Designing a minibinder against a DUF3168 protein

Let's begin with a phenylalanine. It sits on a loop of our target, a DUF3168 domain-containing protein from Bacillales, and our 73-residue minibinder gathers side chains around it. Every structure and outcome here is a computed prediction that has not been tested in the lab.

Here is the target: MIDYKDPVPPIIQLLNATFESRFNIYGNLFPSSVSLPAVLVRQAGGNGYYRIQLLVRAREDITAMAILIDVMNYLERTGQFMSGIRVKWVERESNPIPAIDEDSGLPEAWCYMRIEALESGEET

And here is the starting binder: MSDKEALEEAEKYYPALLYYIKYNGPPGMTPEEGERVIIAAVKRIRAAGAKEVTAKNLRDALEELIDELKRAQ

Computed backbone of the complex, before any changes:
Amino acid sequence: MIDYKDPVPPIIQLLNATFESRFNIYGNLFPSSVSLPAVLVRQAGGNGYYRIQLLVRAREDITAMAILIDVMNYLERTGQFMSGIRVKWVERESNPIPAIDEDSGLPEAWCYMRIEALESGEET
Amino acid sequence: MSDKEALEEAEKYYPALLYYIKYNGPPGMTPEEGERVIIAAVKRIRAAGAKEVTAKNLRDALEELIDELKRAQ
């Protein structure tokens, strides 16, 4: 039996190991006066696994996409080193998708990630 | 295997490995101490006959070494 744990804080900690000097990473919501570029990590459901959204907002579309790709690849590669959740693997559910934030008109890029967790004793 | 060779095999995971050790290891570990744990983990994996270092076997080896360090306290 596995109790649900909020995956967002441990993901942010893992991402900050590499990206803290480049941009700010937020959980669930951007603040009203976000410094750009910025990365959002938010819960996106899942049933029997964790599904999360990675979203990047930036002044230029190319920057938003480049940062998203870096973050996505890093999380896929290193997700098993997450603290607090024993991760089997992390994988993208789609390739990155460009977007525009309706309120600000600023470019964004996003993807969904799937995080499969181990139950106690599974695959140990 | 040399320490340099071990670090090269772990390089693509390296920032996350120090993060993992920081949050799961004994308090007060320096980055230099963390690096020695990473080297020991890679050497343990290869001594066990693994064909490659992966995220999974690195995480497993780090857990073992961290538990050993905590028991030595």
């Amino acid at each position: 039996m596995i109790d649900y744990k909020d995956p967002v804080p441990p993901i942010i900690q893992l991402l900050n190991a590499t990206f803290e000097s480049r941009f700010n990473i937020y959980g669930n919501l951007f603040p009203s006066s976000v410094s750009l570029p910025a990365v959002l990590v938010r819960q996106a459901g899942g049933n029997g696994y964790y599904r999360i959204q990675l979203l990047v907002r930036a002044r230029e579309d190319i920057t938003a996409m480049a940062i998203l790709i870096d973050v996505m690849n890093y999380l896929e590669r290193t997700g098993q080193f997450m603290s607090g959740i024993r991760v089997k693997w992390v994988e993208r559910e789609s390739n990155p998708i460009p977007a525009i934030d309706e309120d600000s008109g600023l470019p964004e890029a996003w993807c969904y990630m799937r995080i499969e967790a181990l139950e106690s004793g599974e695959e140990t | 295997m040399s320490d340099k060779e071990a670090l090269e095999e772990a390089e693509k995971y390296y920032p996350a490995l120090l993060y993992y050790i920081k949050y799961n290891g004994p308090p007060g570990m320096t980055p230099e101490e963390g690096e020695r744990v990473i080297i020991a983990a890679v050497k343990r994996i290869r001594a066990a006959g693994a064909k490659e270092v992966t995220a999974k076997n690195l995480r497993d080896a780090l857990e073992e070494l961290i538990d050993e360090l905590k028991r030595a306290q």

That phenylalanine is target F81. The binder meets it with Y13 from a loop, A16, L17 and Y20 from helix 2, and A55, L58 and R59 from helix 4. Helix 2 also lies against Q13, L14 and A17 on a target helix, while helix 4 reaches Q80 and R86 in the target's loop. Each step mutates the best design so far, which we'll call the template.

Step 1. We start with Y13->T, P15->N and A16->Y, and in this variant the binder's predicted hold on the target is far weaker. In the template, these residues lean on target R77 and F81, on A17, and on T78 and F81, respectively. The variant cannot be placed reliably. A tyrosine may be too big for the alanine's space, but we can't separate that from the other changes.

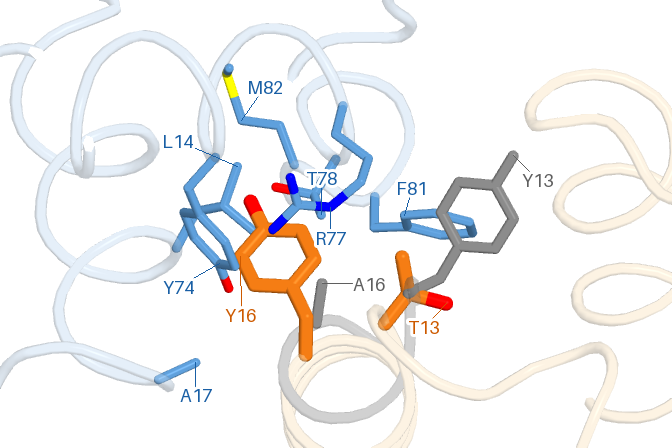
A16->Y and Y13->T overlaid on the template's pose, with old side chains gray, new ones orange, and target L14, A17, Y74, R77, T78, F81 and M82 blue. Dashes in these pictures mark polar contacts in a single prediction; the description keeps to bonds found in a majority of the models.

Step 2. P15->I with Y19->L, both in helix 2, is likely a setback. Binder P15 rests on target A17, while Y19 lies across target Q13, L14 and A17 and hydrogen bonds to Q13. The variant's position is too uncertain to give us new contacts, and this pair alone can't tell us which mutation is responsible.

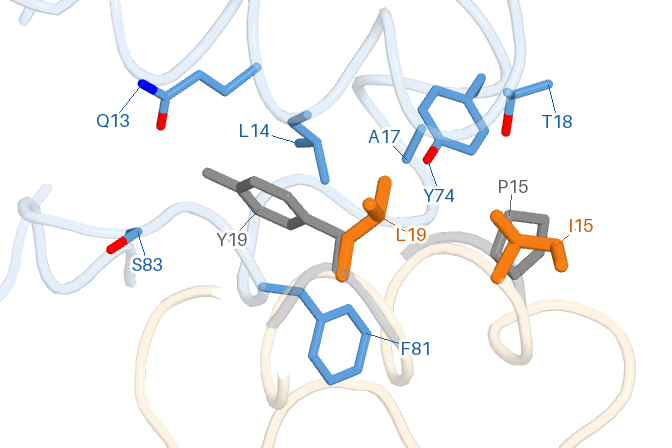
Y19->L and P15->I overlaid on the template's pose, near target Q13, L14, A17 and T18.

Step 3. Following Y19->L alone, the target is predicted to be bound far better than by the template. Leucine gives up the hydrogen bond but still covers target Q13, L14 and A17. Perhaps this largely nonpolar patch prefers a side chain with no hydroxyl to accommodate. The result also points to P15->I as the trouble in step 2. We carry L19 forward.

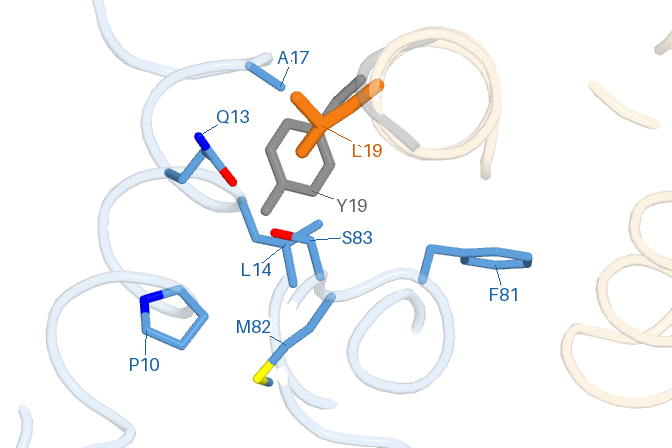
Y19->L beside target Q13, L14, A17 and F81.

Step 4. From what the model says, K12->P with Y23->S likely enhances binding. In the binder's loop, proline keeps the backbone hydrogen bond to target R77, though the lysine's packing goes. In helix 2, Y23 presses on and hydrogen bonds to target Q13, whereas serine only grazes Q13 and S83. Lost contacts hardly explain a gain. Proline might stiffen the loop, or removing a positive charge near R77 might help. Both mutations join the template.

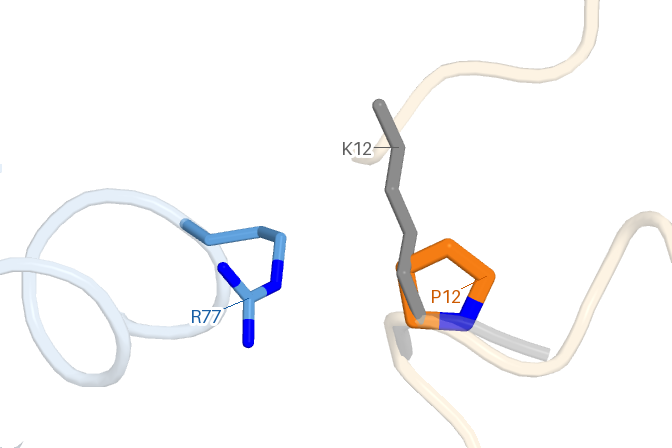
K12->P next to target R77.

Step 5. In the variant with P15->S, L19->F and S23->N, the modelled grip on the target is stronger. All three lie along helix 2. Serine keeps the proline's contact with target T18 and lets go of A17. Phenylalanine covers the leucine's patch and extends to target S83, where N23 now settles too, while binder Y13 leaves target F81. The ring may offer broader coverage without tyrosine's hydroxyl, but the credit belongs to the group, and this becomes our template.

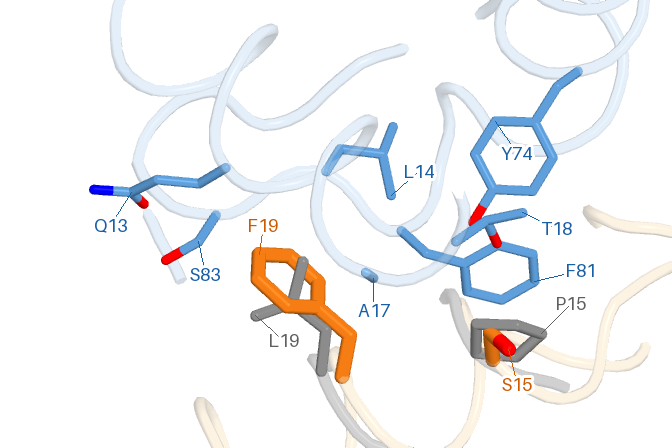
L19->F and P15->S with target Q13, L14, A17, T18 and S83.

Step 6. Combining Y13->G, A55->V and K56->R is likely a major setback. In the template, Y13 leans on target R77, A55 nestles against target Q80 and F81, and the backbone of K56 bonds to Q80. No dependable arrangement emerges for the variant. Glycine could loosen the loop, and branched valine could crowd the alanine's spot.

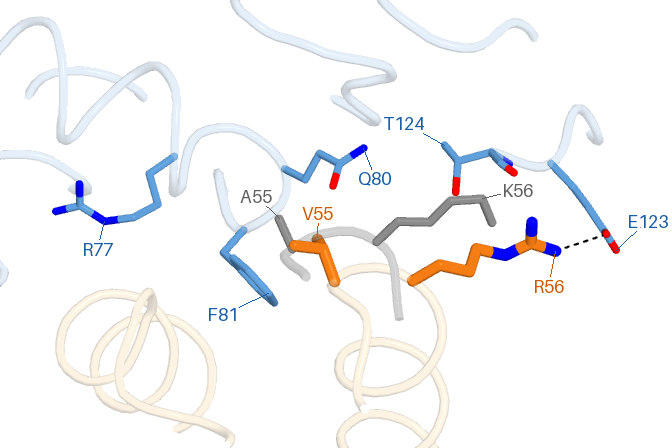
A55->V and K56->R near target R77, Q80 and F81.

Step 7. After S15->G and F19->L, we expect the target to be bound much less well than by the template. Glycine only brushes target T18 and its neighbours, and leucine falls short of target S83, although binder P12 gains packing on target R77. Notice that leucine now replaces phenylalanine, a different comparison from step 3. Glycine's flexibility may also unsettle helix 2.

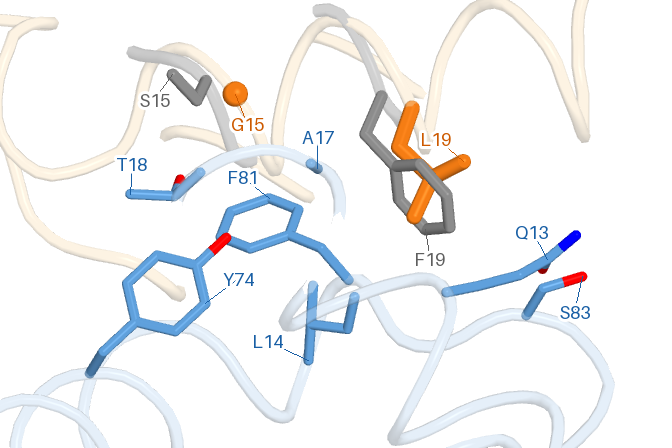
F19->L and S15->G with target Q13, L14, A17, T18, Y74 and S83.

Step 8. According to the model, R59->V with L62->V, in helix 4, likely cuts binding sharply. Binder R59 hydrogen bonds to the target backbone at Q80 and V87. Valine sits against target Q80 and F81, but its side chain cannot make those bonds. Position 62 also loses its faint touch on F81. The missing bonds are a plausible cause, though they aren't tested alone.

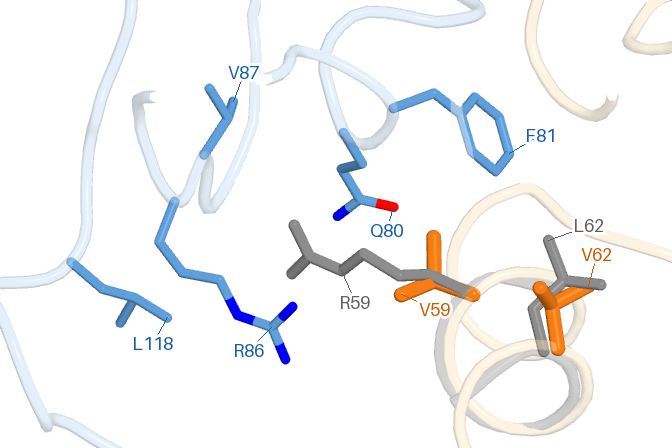
R59->V and L62->V among target Q80, F81, R86, V87 and L118.

Step 9. With F19->M and E63->Q, the binder's computed hold is far weaker. Methionine stays on target Q13, L14 and A17 but misses S83, and neutral glutamine in helix 4 drops the salt bridge to target R86. Binder N23 trades its packing for hydrogen bonds to target Q13 and S83, and S15 picks up target A17, apparently without making up the difference.

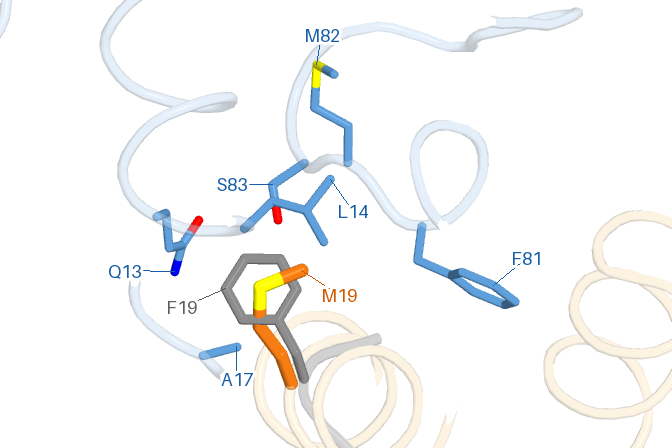
F19->M beside target Q13, L14, A17 and S83.

Step 10. A16->P together with F19->L is likely a large loss. Proline adds target L14 and Y74 to the alanine's partners, T78 and F81. Meanwhile, leucine loses target A17 and S83, and binder S15 shifts from target T18 to A17. Proline lacks the backbone hydrogen that helices use for bonding, so it may distort helix 2, but losing the ring could matter as well.

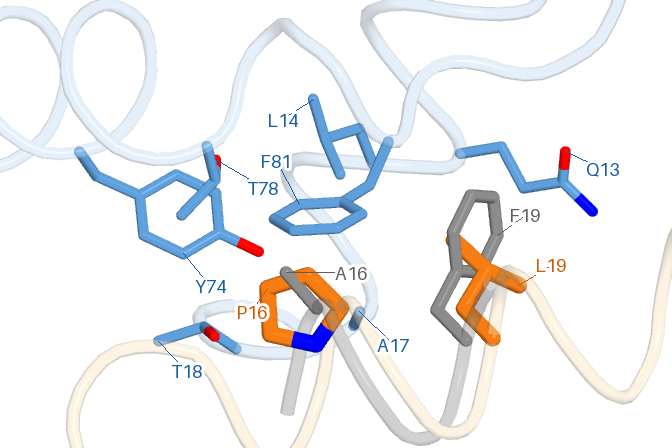
A16->P and F19->L with target Q13, L14, A17, Y74, T78 and F81.

Step 11. Following L17->Y and A55->L, the target is predicted to be held far more weakly than by the template. Both original binder residues touch target F81, from different helices, and both replacements are larger. Overcrowding around that ring is a reasonable guess, but we have no trustworthy structure of the new complex to check.

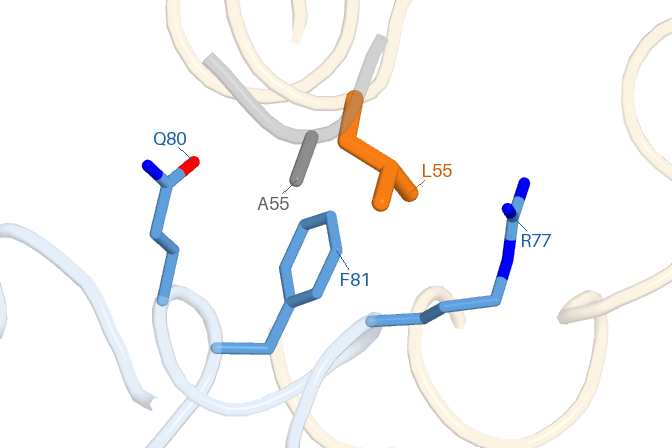
A55->L near target R77, Q80 and F81.

Step 12. The model suggests that Y13->D, A55->Y and E63->D together greatly diminish binding. Binder D13 gains a salt bridge to target R77, but much else comes apart. Y55 lies on R77 instead of target Q80 and F81, binder A16 loses F81, and P12 loses its backbone bond to R77. D63 keeps its negative charge yet no longer pairs with target R86, possibly because aspartate is shorter.

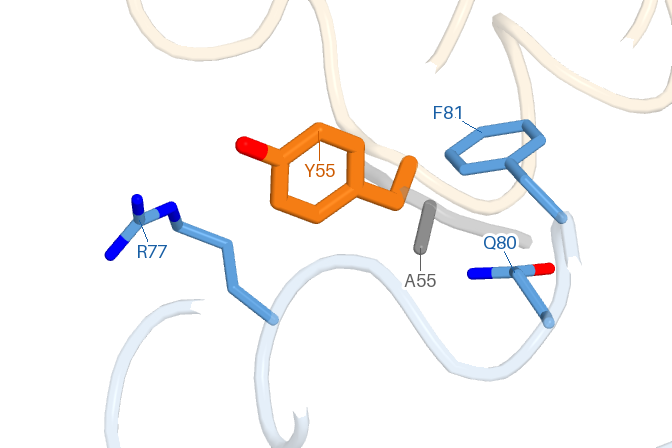
A55->Y alongside target R77, Q80 and F81.

Step 13. In the Y20->F, K56->N and E63->Q variant, the predicted hold is weaker. Binder F20 still meets target F81, but position 56 loses its backbone bond to target Q80, and Q63 leaves target R86. Binder D60 now forms a salt bridge with that arginine. This might soften the loss compared with step 9, although the accompanying mutations differ.

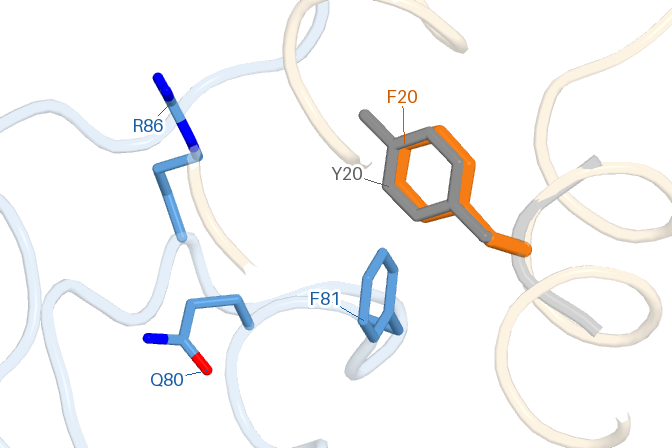
Y20->F with target Q80, F81 and R86.

Step 14. The trio F19->L, A55->L and L62->Q is likely a severe setback. It alters the binder's ring on the target helix, its alanine against target Q80 and F81, and a leucine at the edge of F81. The new contacts can't be read with confidence. Still, every variant so far that enlarges A55 fares much worse, always in the company of other mutations.

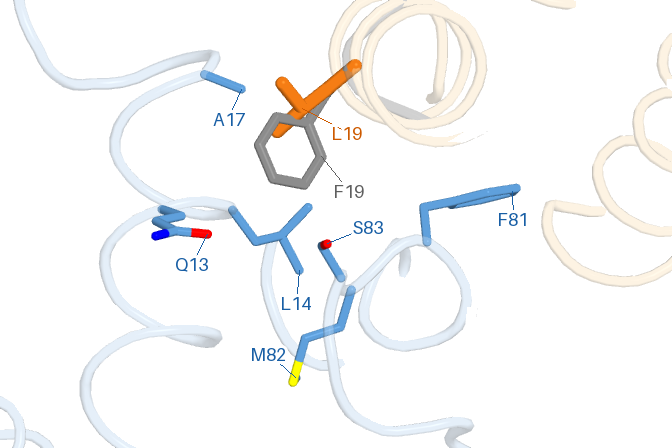
F19->L overlaid on the template's pose, beside target Q13, L14, A17 and S83.

Step 15. After S15->E and L17->I, the target is expected to be bound far worse than by the template. Glutamate only skims target T18, where serine sits snugly. Isoleucine keeps contact with target F81, and binder Y13 and L62 now rest on that ring too. More contact with F81 is evidently no guarantee. The cost may come from the looser fit at T18, or from isoleucine's branching within a helix.

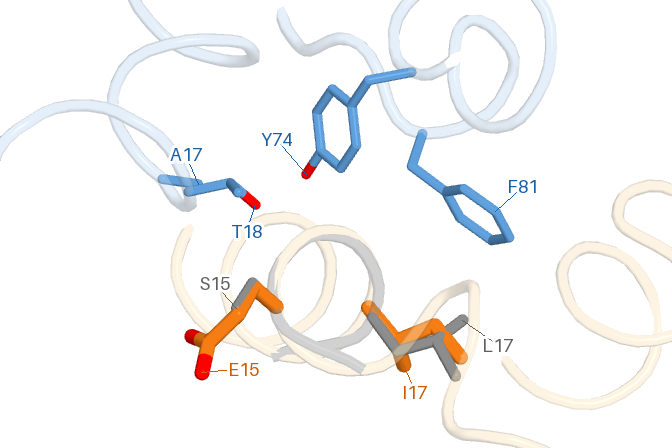
S15->E and L17->I with target A17, T18, Y74 and F81.

Step 16. From what the model says, E63->K likely weakens binding a great deal. The salt bridge to target R86 disappears, and lysine finds no lasting partner. Binder R59 is no longer close to the like charge of R86, but any relief seems too small. Because this mutation comes alone, it is good evidence that the glutamate matters.

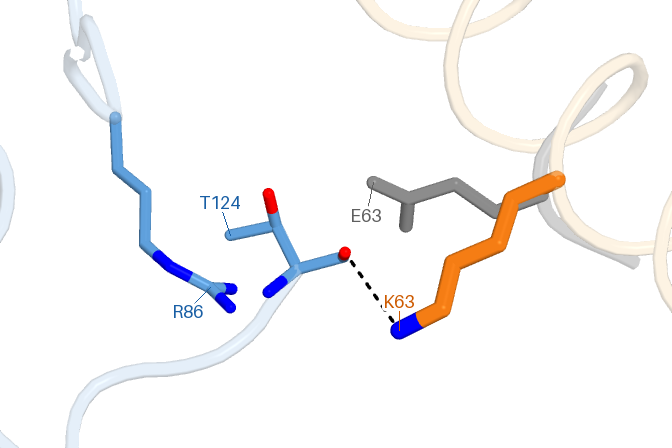
E63->K near target R86 and T124.

Step 17. In the E63->R variant, the modelled hold on the target is weaker. An attractive pairing with target R86 gives way to neighbouring positive charges. Losing the salt bridge fits both this result and the lysine's, though the contacts don't explain why arginine costs less.

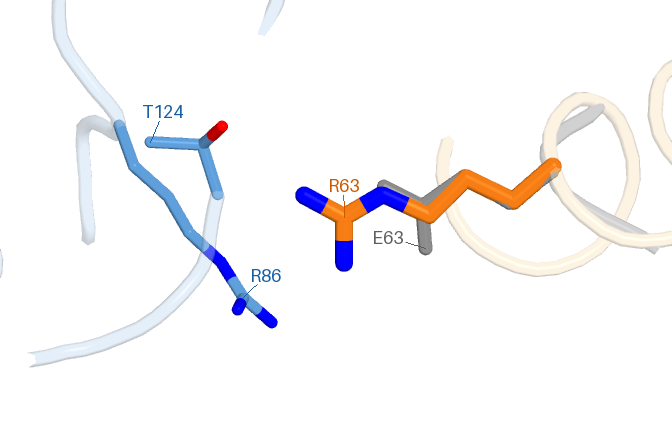
E63->R near target R86 and T124.

The best design overall is therefore the template from step 5. It carries K12->P, P15->S, Y19->F and Y23->N relative to the start, ranks far above it, and has a confidently predicted interface.

Here is its sequence: MSDKEALEEAEPYYSALLFYIKNNGPPGMTPEEGERVIIAAVKRIRAAGAKEVTAKNLRDALEELIDELKRAQ

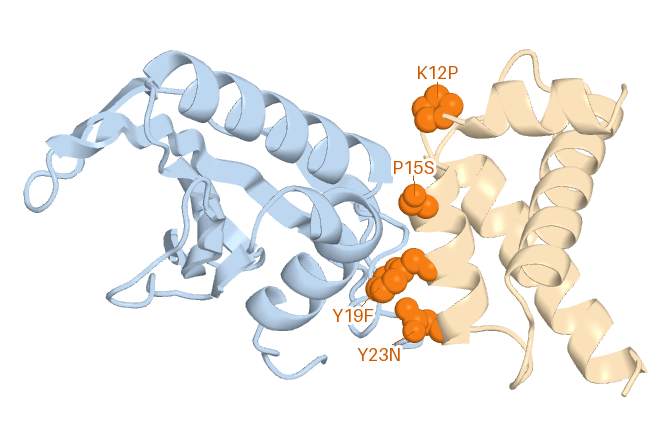
The whole final complex, with the target pale blue, the binder pale orange, and side chains that differ from the start as orange spheres.

So what does this target want? The predictions favor a close nonpolar fit around target F81, built from binder A16, L17, Y20, A55 and L58, with positions 16 and 55 kept small. Against target Q13, L14 and A17, they favor a hydrophobic side chain at binder position 19. Leucine beats tyrosine in a direct comparison, and the best design uses phenylalanine, which also reaches target S83. That ring arrives together with the polar S15 and N23, so its own share is uncertain.

Around this core, the predictions favor binder backbone hydrogen bonds from positions 12 and 56 to target R77 and Q80, an arginine at 59 to bond with the target's loop backbone, and a glutamate at 63 facing target R86. They argue directly against a positive charge at 63. More tentatively, since these changes come in combinations, they argue against extra bulk around target F81, glycine at binder positions 13 or 15, isoleucine or glutamate at 15, and proline at 16.